# Side-chain swaps in a nanobody against the bacterial UPF0237 protein CLMAG_52850

The nanobody in this study covered a surface of the bacterial UPF0237 protein CLMAG_52850 built largely from β-strands, where hydrophobic side chains lie among polar and charged ones. Its footprint extended to a helical segment and the C-terminal tail.

Target sequence: MKSFVTVLGNDKVGIIHEVTSVLSKNNVNILDINQTLLEGYFTMVMLVDLSKMEIDFTELKDKLESKANEIEVSIKIQRADIFNSMYKI

Starting nanobody sequence: EVQLQESGGGLVQAGGSLRLSCAASGSDSIILQMGWYRQAPGKQREVVAVIQILGYAIYVDSVKGRFTISRDNAKNTVYLQMNSLKPEDTAVYYCNVRASFSGGNGEWGKGTLVTVSS

Modelled complex:
């Protein structure tokens, strides 16, 4: 199962580290990453692989939301298969 | 390879409106991010607005409240509604898209000229 993770917030040291630490601790592999700074705003979109994840999707979402609050950014995760029906079907 | 077709530029009076569109074709990769950049004569290209696949949009401060970016994921098309246009908005506007597994700075359109007269 694949998902998109998006991150938006004021740029600061450690955003990538903090977000990717949640993913790696839960055996979530990053398949693609696109990151840009826009006028001091940090923006990032990742495609991730949940196939070997040791927790369920809701638990991962909760951990990412908790991290987002801790580091004061917005993080959203959504299953990629919903976008496949929009793009590919 | 993604091909980009921009439209909607032109000449408009200050206070007027234009809507830019950019259709992406020629790729089966998922487009993660779409955006509009602009370059005024003698200036470097600057970001105007970007919209991510999950709907988050980011605007440069000078256009907040006047410009709205949106995307139609079924058509792989990004729009920029430009209201309350000012002469300083005069520039060539470029579409940019970033697809999954594409790397680099993504794909750029050829640009569409927007001229705002006072």
């Amino acid at each position: 199962m694949k998902s998109f993770v998006t991150v938006l917030g004021n740029d600061k040291v450690g955003i990538i580290h903090e977000v990717t630490s949640v993913l790696s601790k839960n055996n979530v592999n990053i398949l693609d990453i696109n990151q840009t700074l826009l006028e001091g705003y940090f923006t990032m979109v990742m495609l991730v692989d949940l196939s070997k994840m040791e927790i369920d999707f809701t638990e991962l979402k909760d951990k990412l939301e908790s991290k987002a609050n801790e580091i004061e950014v917005s993080i959203k995760i959504q299953r990629a298969d919903i976008f496949n029906s929009m793009y590919k079907i | 390879e993604v091909q980009l077709q921009e439209s909607g530029g032109g000449l408009v009076q200050a206070g007027g409106s234009l809507r830019l569109s950019c259709a992406a074709s020629g790729s089966d990769s998922i487009i993660l991010q779409m955006g509009w950049y602009r370059q005024a004569p003698g200036k470097q290209r600057e970001v105007v607005a970007v919209i991510q696949i999950l709907g988050y949009a980011i605007y440069v401060d000078s256009v907040k409240g006047r410009f709205t970016i949106s995307r139609d994921n079924a058509k792989n098309t990004v729009y920029l509604q430009m209201n309350s246009l000012k002469p300083e908005d005069t520039a060539v506007y470029y579409c940019n898209v970033r697809a999954s597994f594409s790397g680099g700075n993504g794909e750029w359109g050829k640009g569409t000229l927007v001229t705002v007269s006072s």

All structures and binding effects described here are computed estimates that await experimental confirmation. Each variant made one swap in the working design, the best sequence up to that point, and was compared with it. Residues are numbered sequentially along each chain, not by an antibody scheme.

## A99I

The CDR3 swap A99I was computed to be favorable and entered the working design. Ala99 had only grazed target Asp32 and Asn34, and isoleucine made no persistent target contact. Elsewhere, binder Tyr56 gained packing against target Thr6, and binder Lys64 a hydrogen bond to target Tyr41, so the benefit may have been indirect.

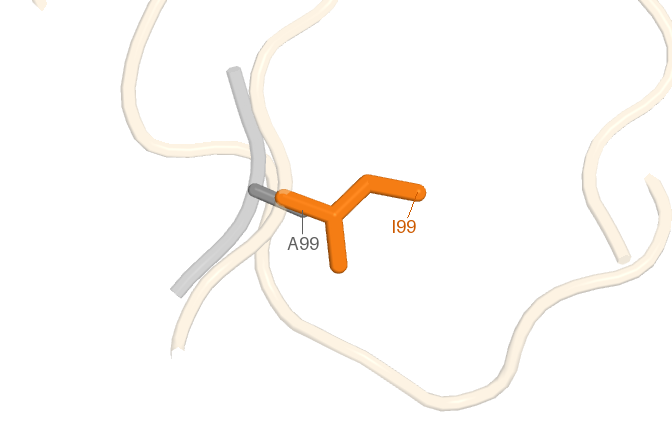
The A99I site, with the old side chain gray and the new one orange; target residues, blue in other close-ups, are too distant to be drawn. Dashes in these pictures mark polar contacts in a single prediction; a bond that most other predictions lack is treated as absent in the text.

## Y56G

With Y56G in CDR2, the modelled interface improved greatly, and the swap was kept. Tyrosine had lain across target residues Thr6 to Leu8 and Ser74 to Lys76, whereas glycine merely brushed Leu8 and Lys76. Although some packing was also lost elsewhere, binder Gln52 now hydrogen-bonded to the backbone of target Val7 and rested against Leu8. Removing the ring plausibly gave the glutamine access to this strand.

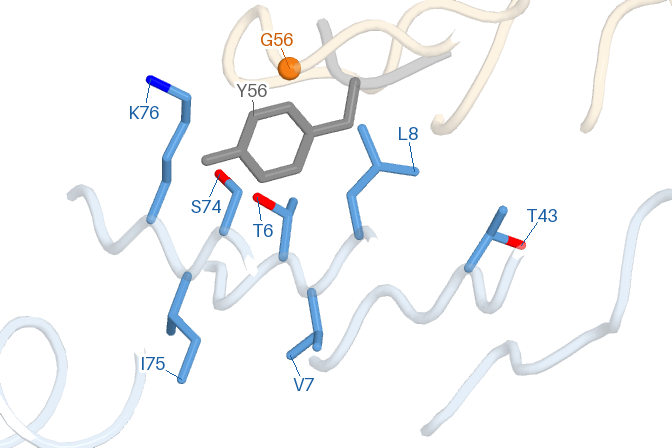
Y56G beside target Thr6, Val7, Leu8, Ser74 and Lys76.

## L32M

The CDR1 variant L32M underperformed in silico. Methionine preserved leucine's contact with target Val45 and added one with Asn34, so lost contacts did not explain the result. A compact, branched side chain may suit this site better than a long, flexible one.

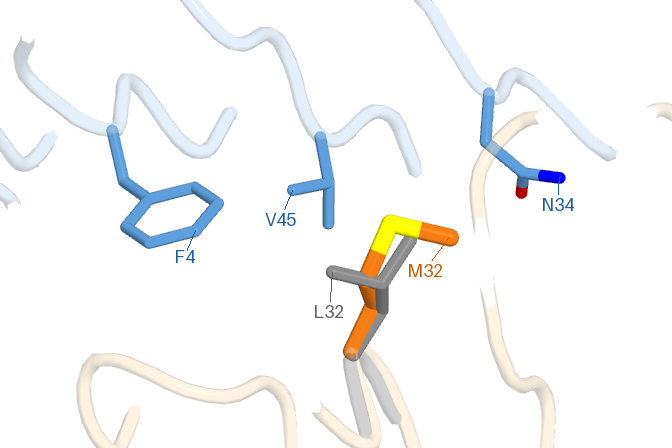
L32M with target Phe4, Asn34 and Val45.

## A57S

A57S, in CDR2, was computed to be roughly neutral, and alanine stayed. Both residues made only glancing contact with target Leu8, and the added hydroxyl found no partner on the target.

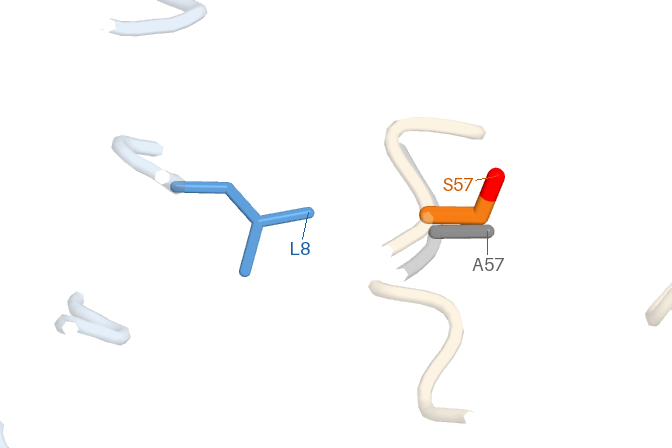
A57S near target Leu8.

## I30F

Carrying I30F in CDR1, the nanobody was expected to be a stronger binder and became the working design. Isoleucine had contacted target Phe4 and Tyr87; phenylalanine kept Phe4 and exchanged Tyr87 for Phe83 and Lys88. An aromatic ring probably suited the two target phenylalanines. Among other shifts, binder Phe101 gained a backbone hydrogen bond to target Asp32, while binder Val47 and Asn73 lost theirs to the target.

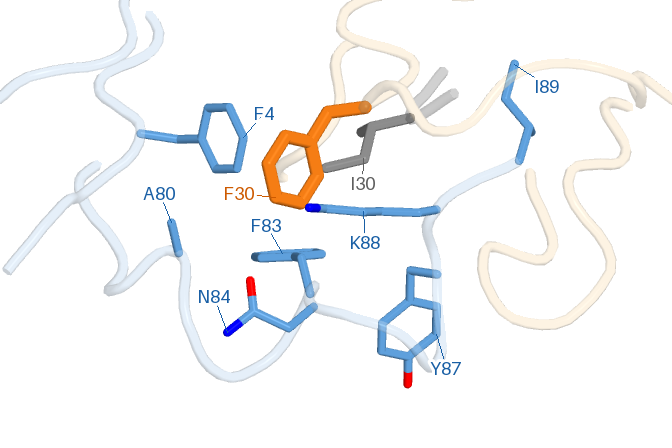
I30F among target Phe4, Phe83, Tyr87 and Lys88.

## G56I

The modelled interface deteriorated sharply when G56I returned a side chain to this CDR2 position. Isoleucine pressed against target Leu8 and Lys76, which glycine had hardly reached, but binder Gln52 lost its bond to target Val7 and its packing with Leu8. These interactions had appeared when tyrosine was removed, supporting the inference that bulk here obstructs the glutamine.

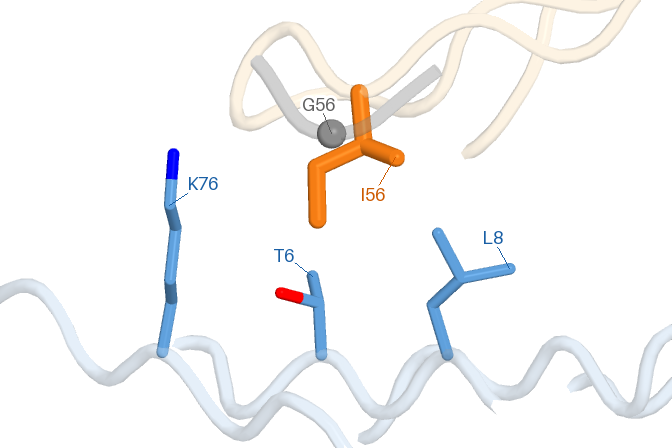
G56I with target Thr6, Leu8 and Lys76.

## L54T

L54T in CDR2 was computed to be unfavorable. Leucine had nestled among target Phe4, Thr6, Lys76, Ile77, Gln78 and Phe83, with a backbone hydrogen bond to Lys76. Threonine lost that bond and reached only Thr6 and Lys76. Its new hydrogen bond to Thr6 apparently could not compensate for leaving the aromatic rings.

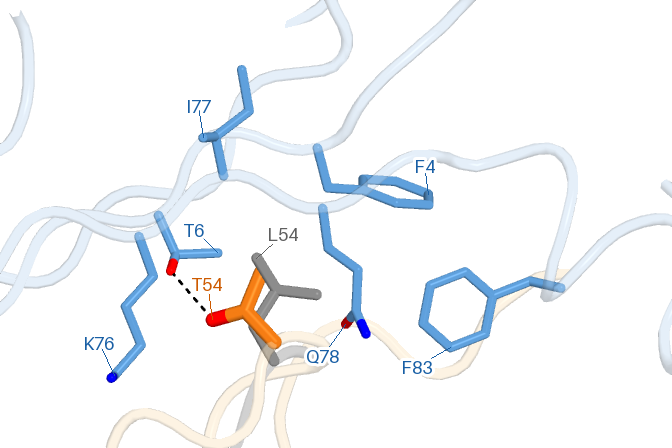
L54T amid target Phe4, Thr6, Lys76 and Phe83.

## I31D

In silico, the CDR1 variant I31D performed about as well as the working design, and it was not adopted. Isoleucine's packing against target Ile89 gave way to a faint contact with Tyr87. Gains elsewhere, including a hydrogen bond from binder Gln33 to target Thr43, may have balanced the losses.

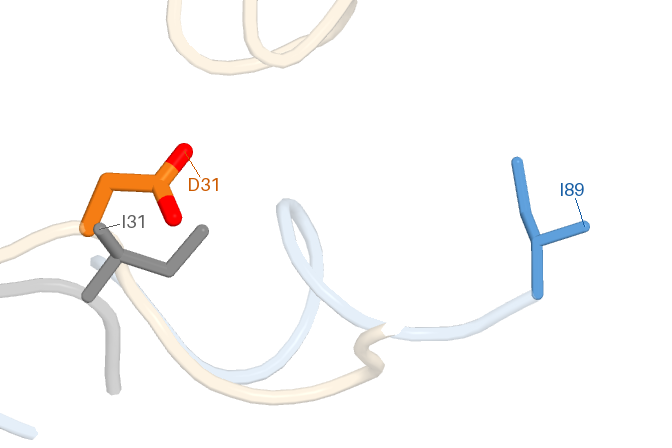
I31D next to target Ile89.

## L54F

A much weaker binder was expected from L54F. Phenylalanine at this CDR2 position touched the same target residues as leucine, but the backbone hydrogen bond to target Lys76 disappeared, as did the packing of binder Gln52 against target Thr6. The larger ring may have displaced the loop from its preferred position.

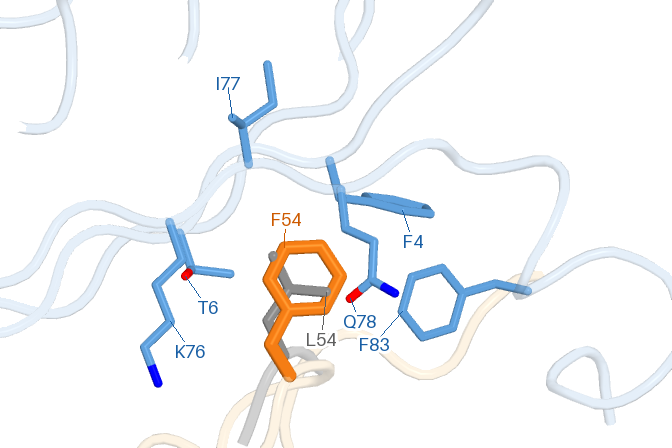
L54F surrounded by target Phe4, Thr6, Lys76, Gln78 and Phe83.

## I53L

The conservative CDR2 swap I53L underperformed in silico. Either isomer lay against target Phe4 and Phe83, but with leucine, binder Leu32 lost contact with target Phe4 and binder Gln52 with target Val45. Moving the branch point perhaps disturbed the fit of neighboring side chains.

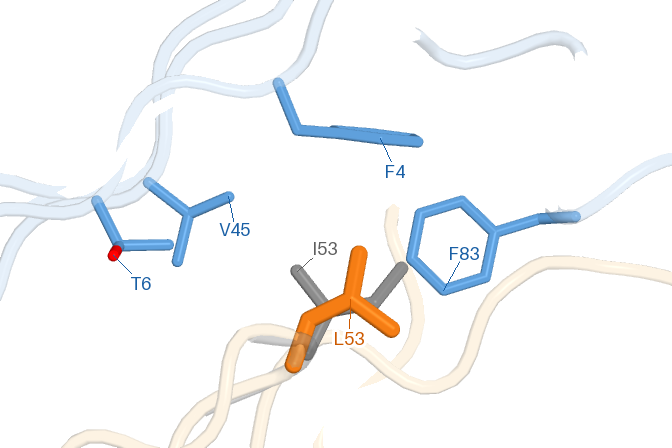
I53L with target Phe4, Thr6, Val45 and Phe83.

## L54G

Removing a CDR2 side chain through L54G made the modelled interface deteriorate. Glycine retained the backbone hydrogen bond to target Lys76 but none of leucine's packing, and binder Gln52 no longer rested on target Thr6. The backbone bond alone therefore seemed insufficient.

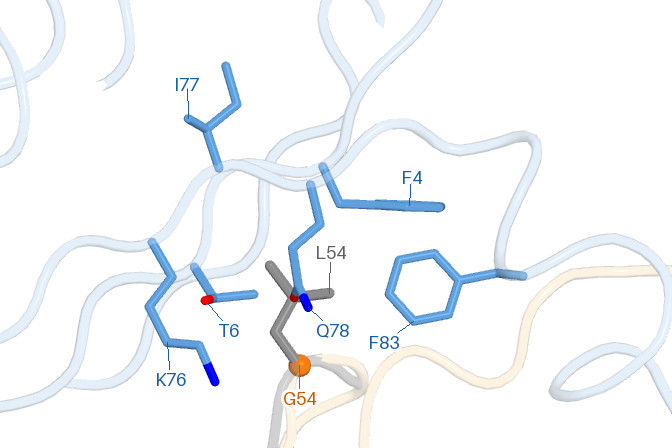
L54G alongside target Phe4, Thr6, Lys76 and Phe83.

## L32K

L32K in CDR1 was computed to be strongly unfavorable. Lysine formed a salt bridge with target Asp32 and still touched Val45, but it gave up leucine's contact with target Phe4. The cost of placing a charge beside this hydrophobic patch probably exceeded the return from the ion pair.

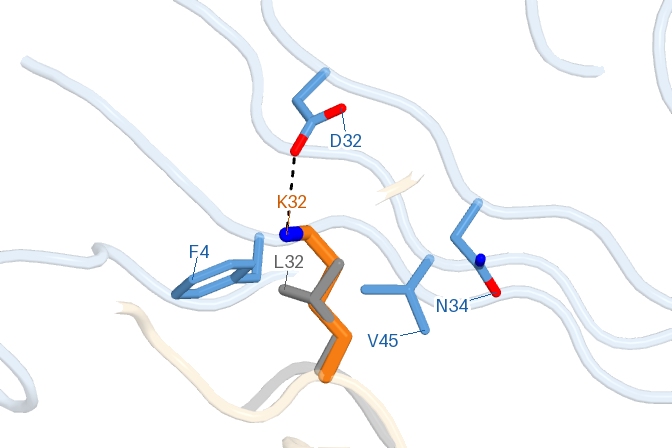
L32K with target Phe4, Asp32, Asn34 and Val45.

## I58M

The modelled interface was essentially unchanged by I58M in CDR2, so isoleucine remained. Methionine covered the same target residues, Leu8, Leu38 and Tyr41, suggesting that this patch accepts more than one hydrophobic shape.

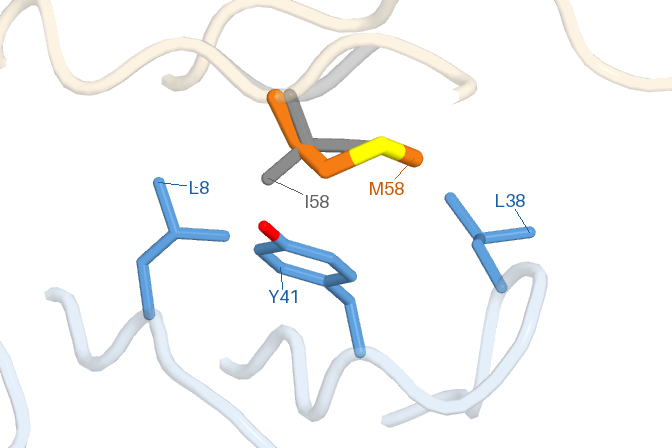
I58M beside target Leu8, Leu38 and Tyr41.

## S27D

With S27D in CDR1, the nanobody was expected to be a weaker binder. Serine had lain against target Ile89, and their backbones had shared a hydrogen bond; aspartate kept only a marginal contact. Because Ile89 ends the target chain shown, repulsion from its terminal carboxylate is one possible cause.

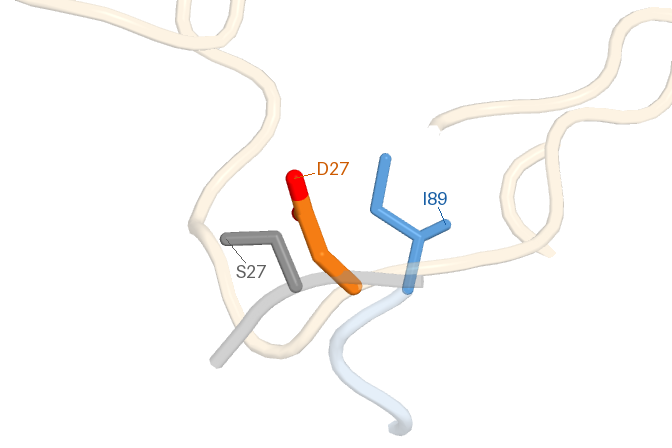
S27D near target Ile89.

## S29M

S29M, also in CDR1, underperformed in silico. Serine had skimmed target Lys88 and Ile89, and the longer methionine found no lasting contact. Binder Leu32 also parted from target Phe4, and binder Phe101 lost its bond to target Asp32, hinting at an indirect effect.

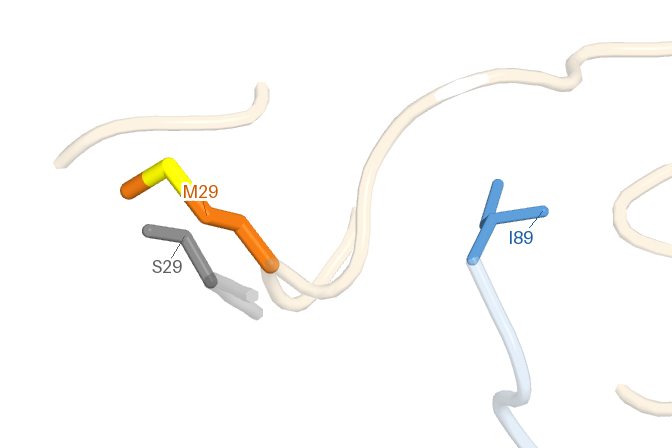
S29M with target Ile89.

## Q52H

The CDR2 swap Q52H caused a large deterioration of the modelled interface. Glutamine had packed against target Thr6, Leu8 and Val45 while hydrogen-bonding to the backbones of Val7 and Met44. Histidine touched target Thr43, Met44 and Val45 but formed neither bond. Its ring presumably lacked the reach and geometry with which the amide bridged the two strands.

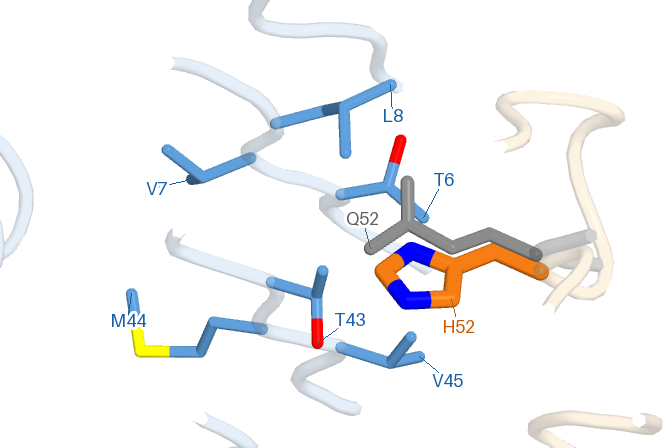
Q52H among target Thr6, Val7, Leu8, Thr43, Met44 and Val45.

## L54I

L54I in CDR2 was computed to be highly unfavorable. Isoleucine met the same target residues as leucine, yet the backbone hydrogen bond moved from target Lys76 to Thr6. Branching next to the backbone may have shifted the loop. Across the swaps at this position, ill-fitting bulk appeared to cost more than a side chain that was too small.

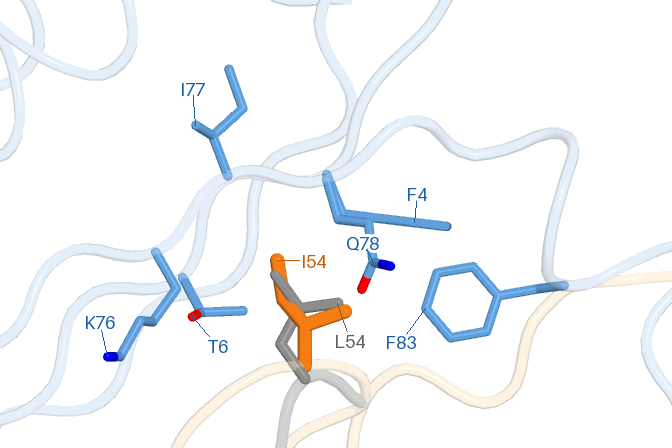
L54I amid target Phe4, Thr6, Lys76, Ile77 and Phe83.

## I31Y

A weaker binder was expected from the CDR1 swap I31Y. Tyrosine settled against target Tyr87 in place of Ile89, while binder Gln52 lost contact with target Val45 and binder Phe101 its bond to target Asp32. Since aspartate had given up both Ile89 and that bond without penalty, accommodating the ring may have been the difficulty.

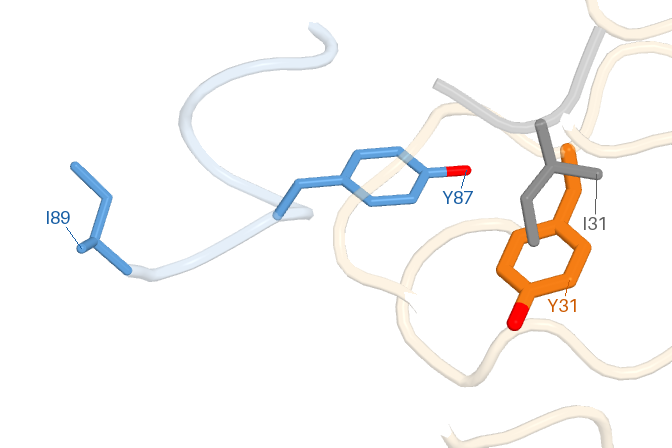
I31Y with target Tyr87 and Ile89.

## I53W

The CDR2 variant I53W underperformed by a wide margin in silico. Isoleucine had fitted against target Phe4 and Phe83, but the tryptophan variant could not be placed reliably on the target, leaving its contacts unknown. The indole may have been too large for a site sensitive even to leucine.

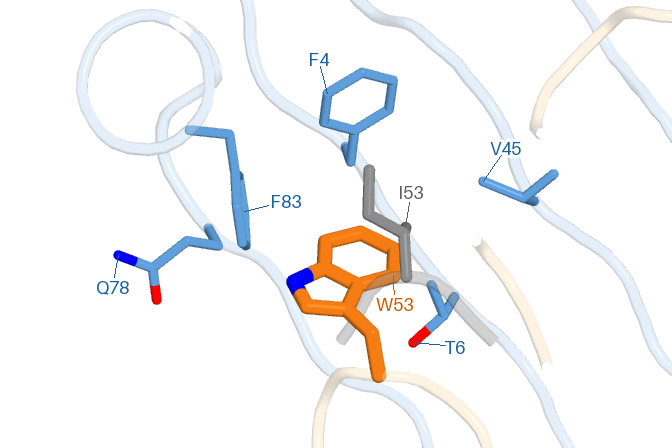
I53W with target Phe4, Thr6, Val45, Gln78 and Phe83.

## A99I, Y56G and I30F together

The best design overall combined A99I, Y56G and I30F. It was expected to be a much stronger binder than the starting nanobody, and its interface was predicted with confidence.

Final nanobody sequence: EVQLQESGGGLVQAGGSLRLSCAASGSDSFILQMGWYRQAPGKQREVVAVIQILGGAIYVDSVKGRFTISRDNAKNTVYLQMNSLKPEDTAVYYCNVRISFSGGNGEWGKGTLVTVSS

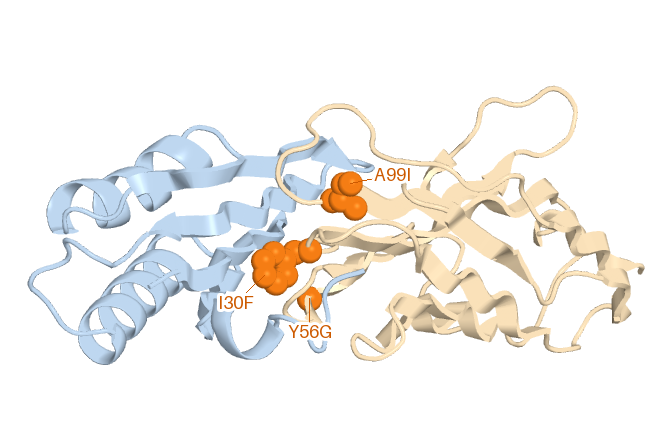
The whole final complex, with the target pale blue, the binder pale orange and the side chains changed by A99I, Y56G and I30F as orange spheres.

## What the predictions favor against this target

The predictions favored closely fitted hydrophobic side chains around target Phe4, Phe83 and Val45, supplied by binder Phe30, Leu32, Ile53 and Leu54. Shape mattered as well as hydrophobicity, since even exchanging leucine and isoleucine was unfavorable at binder positions 53 and 54. Beside this cluster, the models preferred binder Gln52, whose amide reached the backbones of target Val7 and Met44, together with binder Gly56, which appeared to leave it room.

Toward the edges of the binder's footprint, position 58 accepted isoleucine or methionine, and position 31 tolerated aspartate better than tyrosine. Serine was preferred to the alternatives tried at positions 27 and 29, near the target's tail. Isoleucine at position 99 helped without any lasting target contact.

The predictions argued against bulk at binder position 56, histidine at 52, tryptophan at 53, every replacement tried at 54, methionine or especially lysine at 32, and aspartate at 27. A new salt bridge or hydrogen bond did not rescue the swaps that disturbed the central hydrophobic cluster.